# Reshaping a nanobody for thiamine-phosphate pyrophosphorylase

The target is thiamine-phosphate pyrophosphorylase from an unclassified Nitratiruptor.

Target sequence: MHLPASKIDYIKEAKRAKLFVIVSTHNEEEMKRAQRAGADMITYSPIFPTPNKGVPKGVKSLRKIVCKSKIPVIALGGIVTKRHIHKIKAARAAGFASIRYFVSPL

Starting nanobody, numbered sequentially rather than by an antibody scheme: QVQLVESGGGLVQTGGSLRLSCAASGRTSGLNAIGWFRQAPGKEREFVSSINLREGFTFYANSVKGRFTISRDNAKNTVYLQMNSLKAEDTAVYYCAALEGNLQWANDPRLYAYWGQGTQVTVSS

Folding the sequences together gives this model.
């Protein structure tokens, strides 16, 4: 189950139902709330420039979140080059997703 | 609905080579990556290598980089792991695994949707 951080009450309910819960987060406060509520993993976004997503967080911010998080962190947002992927791995993210640029070809 | 079948495991001496194969069948169009995990006795399952199925990006654990090479055939339904310069610490059950959805790479086995049954690799001196 993938939840926004604004739905923190639903995290506890989902865990009582024994669901695997991934929470979308955009700052340290959201990460800490998701972790305390029992999320299994978080996403952290946007790392690199992403249309309509505001100011990117950058790799330094990602590294801080990974260092402070006790649960795995999945990087998201603007990850489109091999150089981006290298930086995500160097920050010790547990994985990454790409919505726009890795959609199946027609 | 995806099936993954490994082959190519076996016994080999230190310094030797093996090639593992993972054949994917079923509804494979939703897969983003295929890769390998391994589990040694008494240890947790750990990421080894994966390949992104559309762009062909490859990923390696630091412990195998430079010795292992992941590749796929032109049909894109079979993935190979060429393992060279094998060491005793490479002894493990090797599992083929696949990612779907929007995930392109992950080192946590809980994110992989499909798994093979595993193939034993034993490296002896």

All structures and binding outcomes here are computer predictions, not measurements.

## 1. Position 59

The first mutant changes Phe59 to Tyr in the nanobody's CDR2, and predicted binding is weaker. Phe59 rests against target Ile85, Lys89 and Phe96, while tyrosine keeps only Phe96. Nearby contacts also go, including binder Phe57's with target Ile85. The added hydroxyl may suit this largely greasy patch poorly. The starting design remains the parent, the best so far and the base for the next mutant.

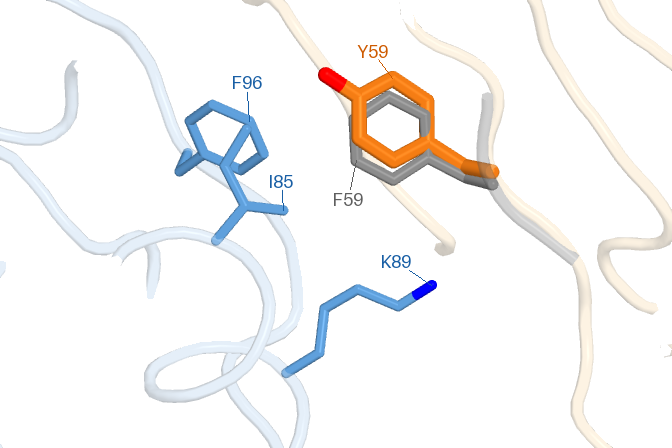
Phe59 to Tyr, with the old side chain gray, the new one orange, and target Ile85, Lys89 and Phe96 blue. Dashes in these pictures mark polar contacts in a single prediction; a bond that most other predictions lack is treated as absent in the text.

## 2. Positions 104 and 106

Changing Gln104 to Pro and Ala106 to Asp in CDR3 makes predicted binding far weaker. The parent's Gln104 forms a backbone hydrogen bond with target Phe96, and Ala106 grazes target Ala94 and Gly95. The mutant cannot be placed reliably. Proline lacks a backbone NH and could disrupt the pairing, though the new charge may also matter.

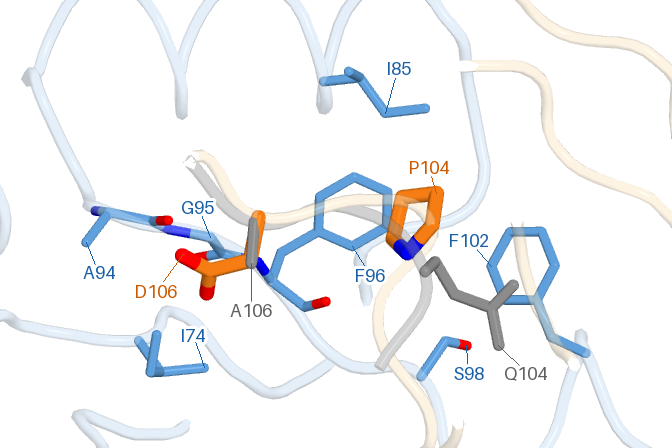
Gln104 to Pro and Ala106 to Asp, overlaid on the parent's pose beside target Ala94 and Phe96.

## 3. Position 103

With Leu103 to Ile in CDR3, predicted binding is stronger, and this mutant becomes the parent. Both side chains only brush target Ile74, Phe96 and Ala97, and binder Phe57 loses target Phe102, so the contacts do not explain the gain. Isoleucine branches close to the backbone, which might favor an extended shape here.

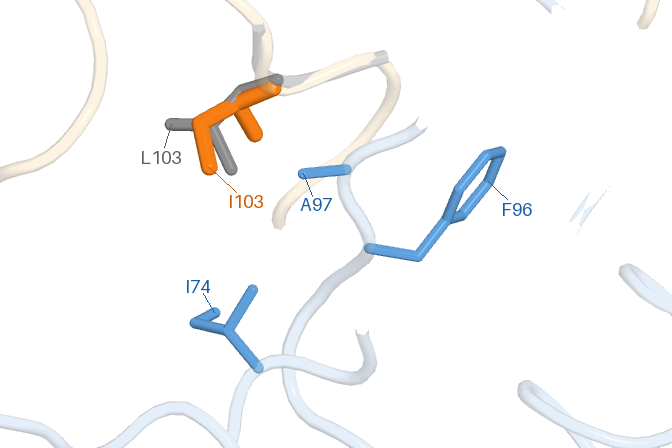
Leu103 to Ile near target Ile74, Phe96 and Ala97.

## 4. Positions 55 and 106

Glu55 to Arg in CDR2 and Ala106 to Ser in CDR3 together strengthen predicted binding, and both carry forward. Where Glu55 skimmed target Ser104 and Pro105, arginine lies against target Tyr101 and Phe102 and hydrogen bonds to the Tyr101 backbone. Ser106 adds a hydrogen bond to the backbone of target Ala94.

Binder Asn52, Arg54 and Phe57 also settle onto target Phe102, although binder Arg110 loses a salt bridge with target Asp40. Either substitution could be responsible for the gain.

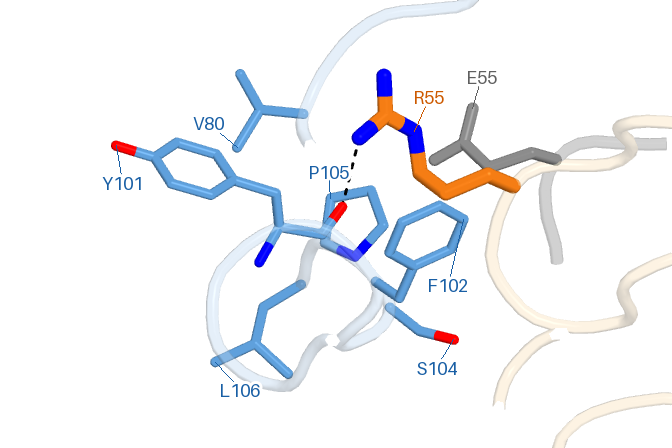
Glu55 to Arg among target Tyr101, Phe102, Ser104 and Pro105.

## 5. Positions 104 and 111

This mutant pairs Gln104 to Trp with Leu111 to Phe in CDR3. Predicted binding is far weaker, with no dependable bound arrangement. In the parent, Gln104 fits against target Phe96, Ser98 and Phe102, and Leu111 against target Met41 and Ile74. Either larger ring might crowd its site.

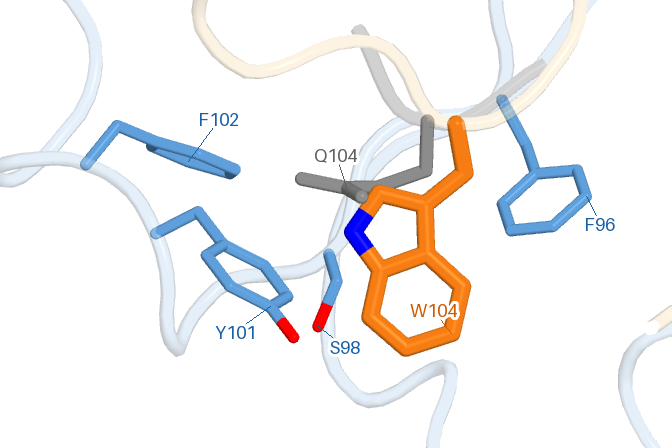
Gln104 to Trp beside target Phe96, Ser98 and Phe102.

## 6. Position 102

Swapping CDR3's Asn102 to Asp leaves predicted binding about the same, so the parent stays. Contact with target Ile99 disappears, but the hydrogen bond to target Ser98 survives. That bond joins two backbones, which probably explains why a new charge is tolerated.

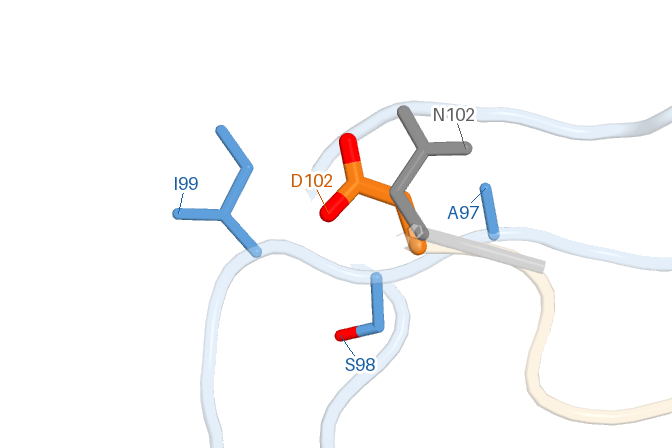
Asn102 to Asp next to target Ala97, Ser98 and Ile99.

## 7. Positions 104 and 106

After Gln104 to Phe and Ser106 to Glu, predicted binding is much weaker, and no trustworthy pose emerges. The parent's side chains hydrogen bond to the target backbone, Gln104 at Ser98 and Ser106 at Ala94. Neither new side chain can normally donate such a bond, and glutamate adds length and charge. Their effects cannot be separated here.

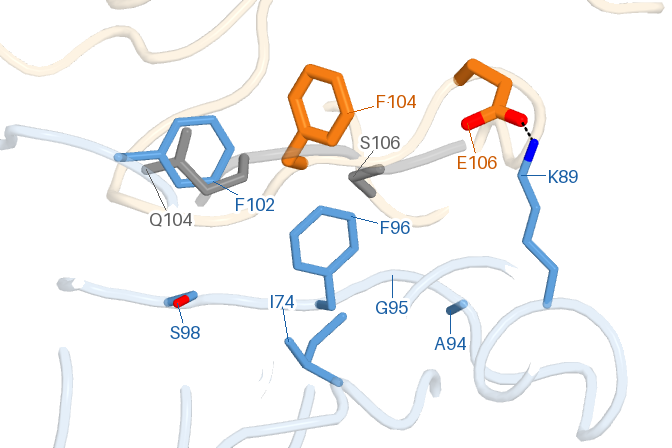
Gln104 to Phe and Ser106 to Glu near target Ala94, Phe96 and Ser98.

## 8. Positions 103 and 104

Ile103 to Trp with Gln104 to Tyr leaves predicted binding essentially unchanged, and neither is kept. Tryptophan reaches target Ile22, Ile74 and Ala97, where isoleucine made only glancing contact. Tyrosine keeps the backbone bond to target Phe96 but gives up target Ser98. Gains and losses may cancel. An aromatic ring can evidently fit at 104 in this pairing, so ring bulk alone is a doubtful explanation for mutants 5 and 7.

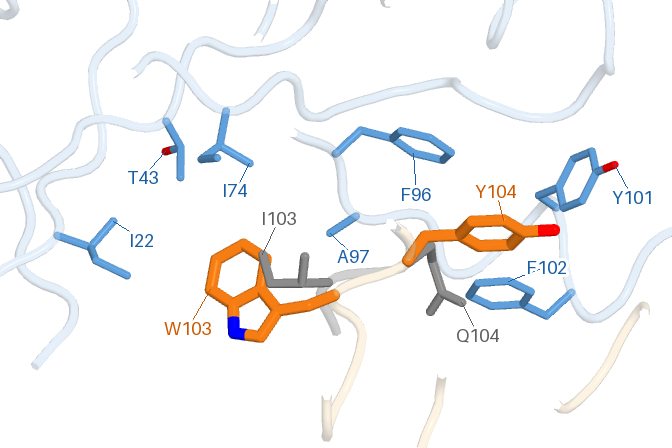
Ile103 to Trp and Gln104 to Tyr with target Ile22, Ile74, Phe96 and Phe102.

## 9. Positions 54 and 110

Combining Arg54 to Ile in CDR2 with Arg110 to Tyr in CDR3 weakens predicted binding sharply. Tyr110 still leans on target Phe20, as arginine did. Ile54, however, has no lasting target contact, and binder positions 52, 54, 55 and 57 all lose target Phe102. That points toward position 54 without isolating it.

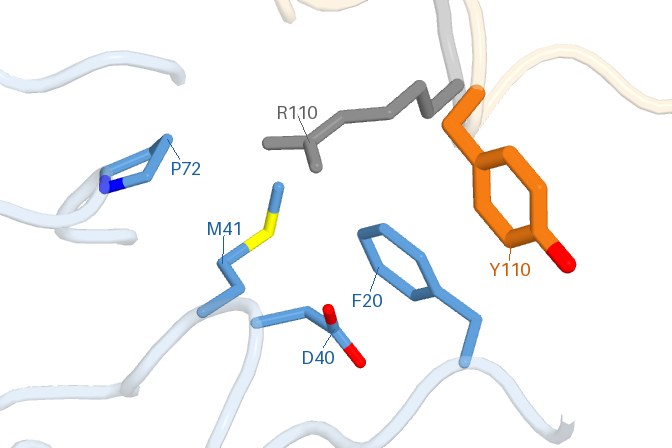
Arg110 to Tyr beside target Phe20, Asp40 and Met41.

## 10. Position 54

Arg54 to Thr alone gives predicted binding similar to the parent's and is not adopted. Threonine preserves the contact with target Phe102 and hydrogen bonds to its backbone. The position therefore seems to need neither arginine's charge nor its length.

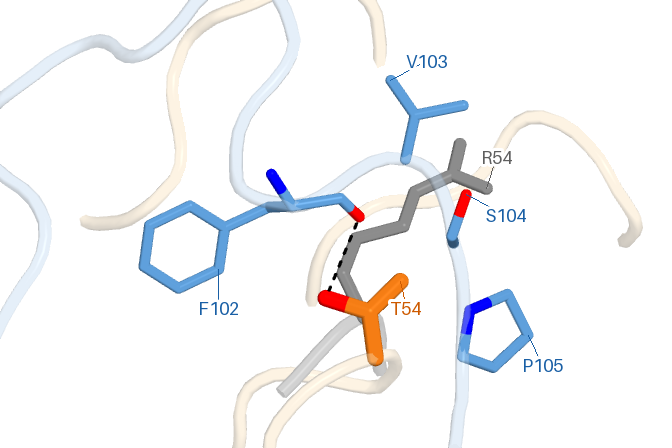
Arg54 to Thr alongside target Phe102, Val103 and Ser104.

## 11. Positions 55 and 59

With Arg55 to Ile and Phe59 to Met in CDR2, predicted binding holds about level, and the parent stands. Ile55 keeps target Phe102 but loses target Tyr101. Met59 stays on target Ile85 and trades Phe96 for Lys89, while binder Phe57 picks up target Phe96. A ring at 59 looks dispensable, perhaps because Phe57 can cover for it.

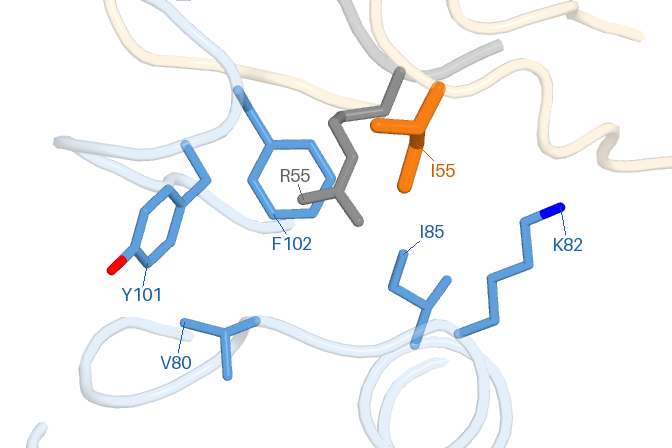
Arg55 to Ile near target Val80, Tyr101 and Phe102.

## 12. Positions 102 and 107

Asn102 to Gly and Asn107 to Thr, both in CDR3, yield weaker predicted binding. Their backbone bonds to target Ser98 and Ala94 persist, but the asparagines' packing against target Ile99 and Ala94 is gone. Binder Asn52, Arg54 and Arg55 also lose target Phe102. Poorer packing or glycine's flexibility could be the cause.

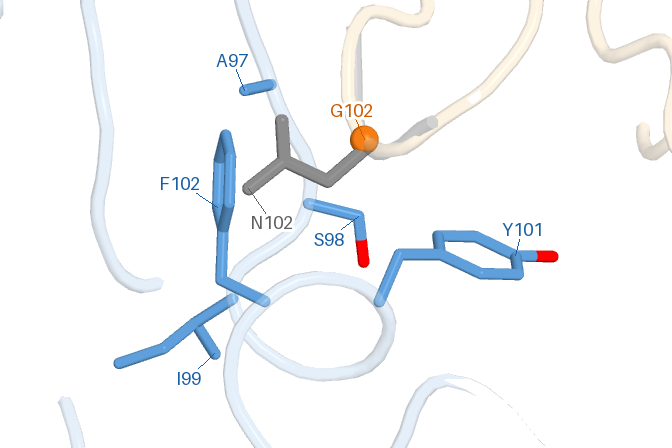
Asn102 to Gly with target Ser98, Ile99 and Phe102.

## 13. Positions 57 and 111

Here Phe57 to His in CDR2 accompanies Leu111 to Phe, and predicted binding is far weaker. His57 retains target Lys82 and Ile85 but shifts from Phe102 to a hydrogen bond with Tyr101. Binder Asn52 and Arg55 lose target Phe102 too.

Phe111 touches target Met41 and Ile74 just as leucine did. The more polar ring at 57 is a plausible cause, but Phe111 also appeared in mutant 5 and remains a suspect.

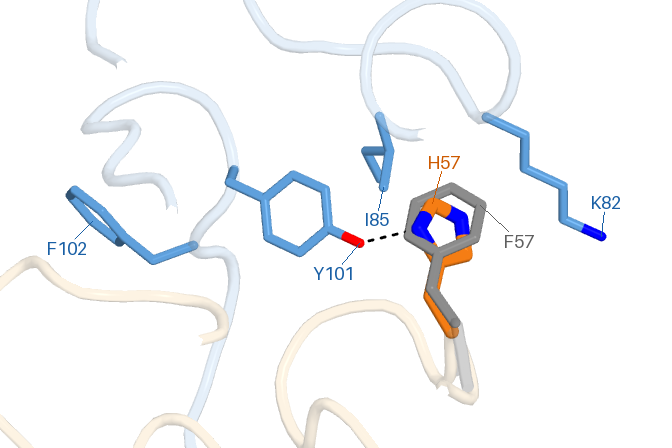
Phe57 to His among target Lys82, Ile85, Tyr101 and Phe102.

## 14. Positions 59 and 111

Changing Phe59 to Ile and Leu111 to Val makes predicted binding stronger, giving a new parent. Ile59 leaves target Phe96 to sit on the target helix at Ile85 and Lys89. Val111 keeps target Met41 and exchanges Ile74 for Phe20.

Around them, binder Phe57 gains target Phe96, Arg55 reaches target Val80, and framework Asn62 hydrogen bonds to target Lys89, though a few other contacts lapse. Compact hydrophobic side chains may let the surfaces seat better, but neither substitution can take sole credit.

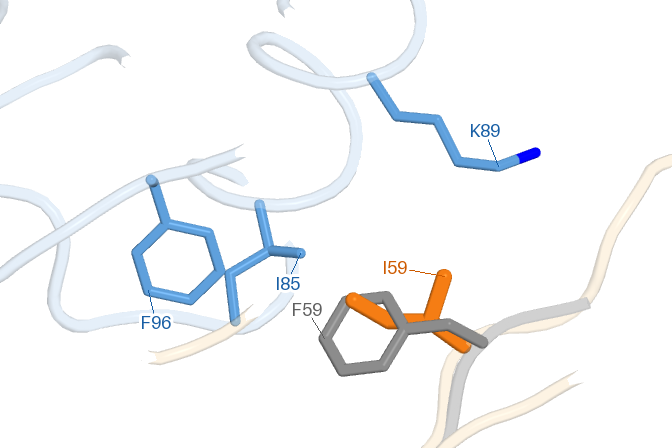
Phe59 to Ile beside target Ile85, Lys89 and Phe96.

## 15. Positions 105 and 106

Trp105 to Phe plus Ser106 to Glu in CDR3 leaves predicted binding far weaker and the mutant's placement uncertain. Trp105 spans target Lys89, Ala94, Gly95 and Phe96, a surface a smaller ring may not cover. Yet glutamate also removes the hydroxyl that bonds to target Ala94, and every mutant so far with an acid at 106 has fared similarly.

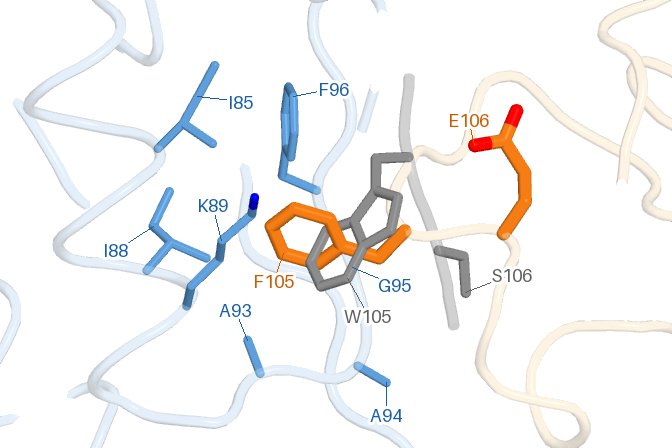
Trp105 to Phe and Ser106 to Glu near target Lys89, Ala94, Gly95 and Phe96.

## 16. Position 102

Asn102 to Gln makes little difference to predicted binding and is not carried forward. Both residues form the same backbone bond with target Ser98. As with aspartate, the main chain appears to do most of the work.

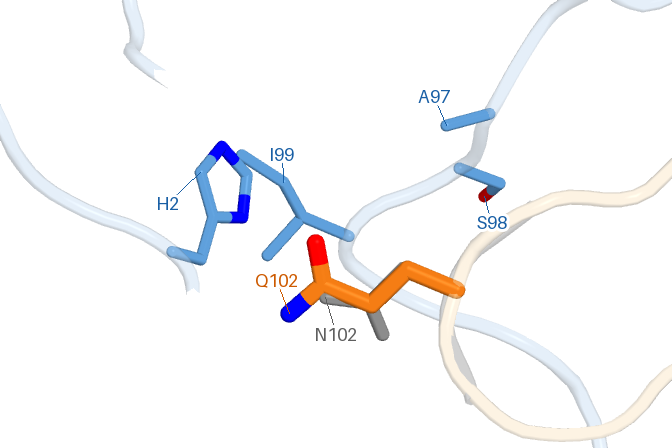
Asn102 to Gln next to target Ala97, Ser98 and Ile99.

## 17. Positions 106 and 107

With Ser106 to Asp and Asn107 to Asp, predicted binding is much weaker, and no reliable complex is found. Both parent residues hydrogen bond to the backbone of target Ala94. Adjacent carboxylates may repel each other and be costly to strip of water against this uncharged stretch.

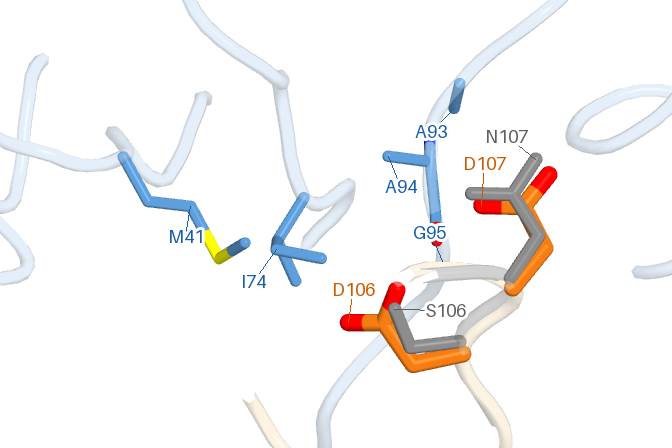
Ser106 to Asp and Asn107 to Asp, overlaid on the parent's pose near target Ala93, Ala94 and Gly95.

## 18. Positions 104 and 106

Gln104 to Pro together with Ser106 to Pro greatly weakens predicted binding. The parent's residues hydrogen bond to target Phe96 and Ala94, whereas the mutant has no convincing pose. Prolines remove backbone donors and restrict the chain's shape, so they probably spoil CDR3's pairing with the target strand, this time without any added charge.

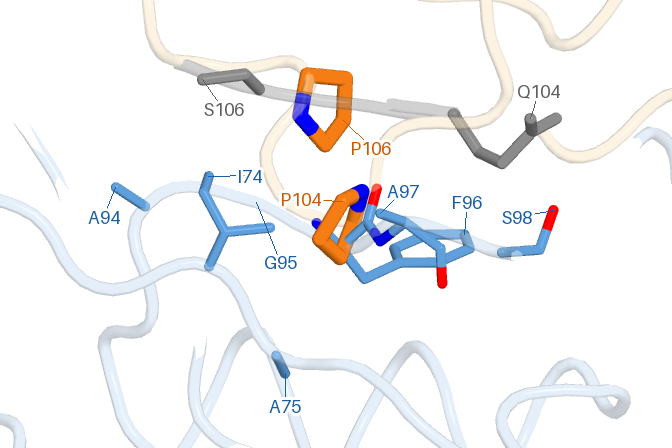
Gln104 to Pro and Ser106 to Pro, overlaid on the parent's pose along target Ala94, Phe96 and Ser98.

## 19. Positions 29 and 107

Ser29 to Asp in CDR1 and Asn107 to Gly in CDR3 give weaker predicted binding, so the parent is retained. Position 29 makes no stable target contact in either form. Gly107 keeps the backbone bond to target Ala94 but loses the packing, as threonine did in mutant 12. That makes 107 the likelier cause, though an indirect effect from 29 is possible.

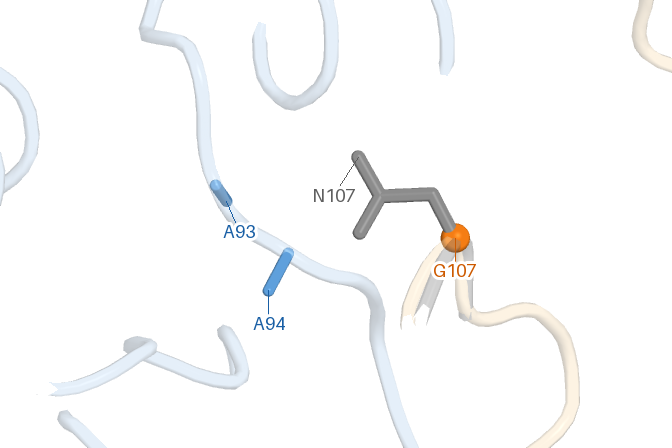
Asn107 to Gly beside target Ala93 and Ala94.

## What this target wants

The best design is mutant 14, with far stronger predicted binding than the start and a confidently modelled interface. It carries Glu55 to Arg, Phe59 to Ile, Leu103 to Ile, Ala106 to Ser and Leu111 to Val.

Final sequence: QVQLVESGGGLVQTGGSLRLSCAASGRTSGLNAIGWFRQAPGKEREFVSSINLRRGFTIYANSVKGRFTISRDNAKNTVYLQMNSLKAEDTAVYYCAALEGNIQWSNDPRVYAYWGQGTQVTVSS

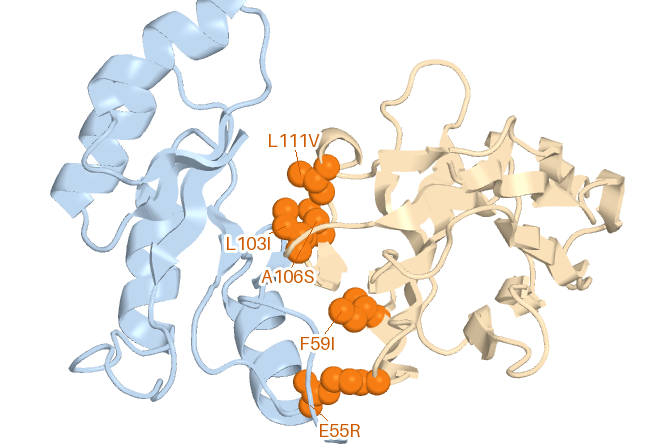
The final complex, with the target pale blue, the binder pale orange and side chains changed from the start as orange spheres.

The predictions favor a CDR3 that pairs backbone to backbone with the target: binder 102 with target Ser98, 104 and 105 with Phe96, and 107 with Ala94. Along it they favor isoleucine over leucine at 103, and keeping the broad Trp105, small Ser106 and Asn107. Binder position 102 accepts Asn, Asp or Gln.

On either side, they favor hydrophobic packing: Phe57 and a compact Ile59 around target Ile85, Lys89 and Phe96, and Val111 on target Phe20 and Met41. In CDR2, Arg or Thr suits 54, and Arg55 can reach the target backbone.

They disfavor Tyr59 and mutants carrying proline at 104 or 106, an acid at 106, Ile54, His57, Phe111, or Gly or Thr at 107. Apart from Tyr59, those warnings come from paired substitutions, so the recurring ones, especially an acid at 106, deserve the most weight.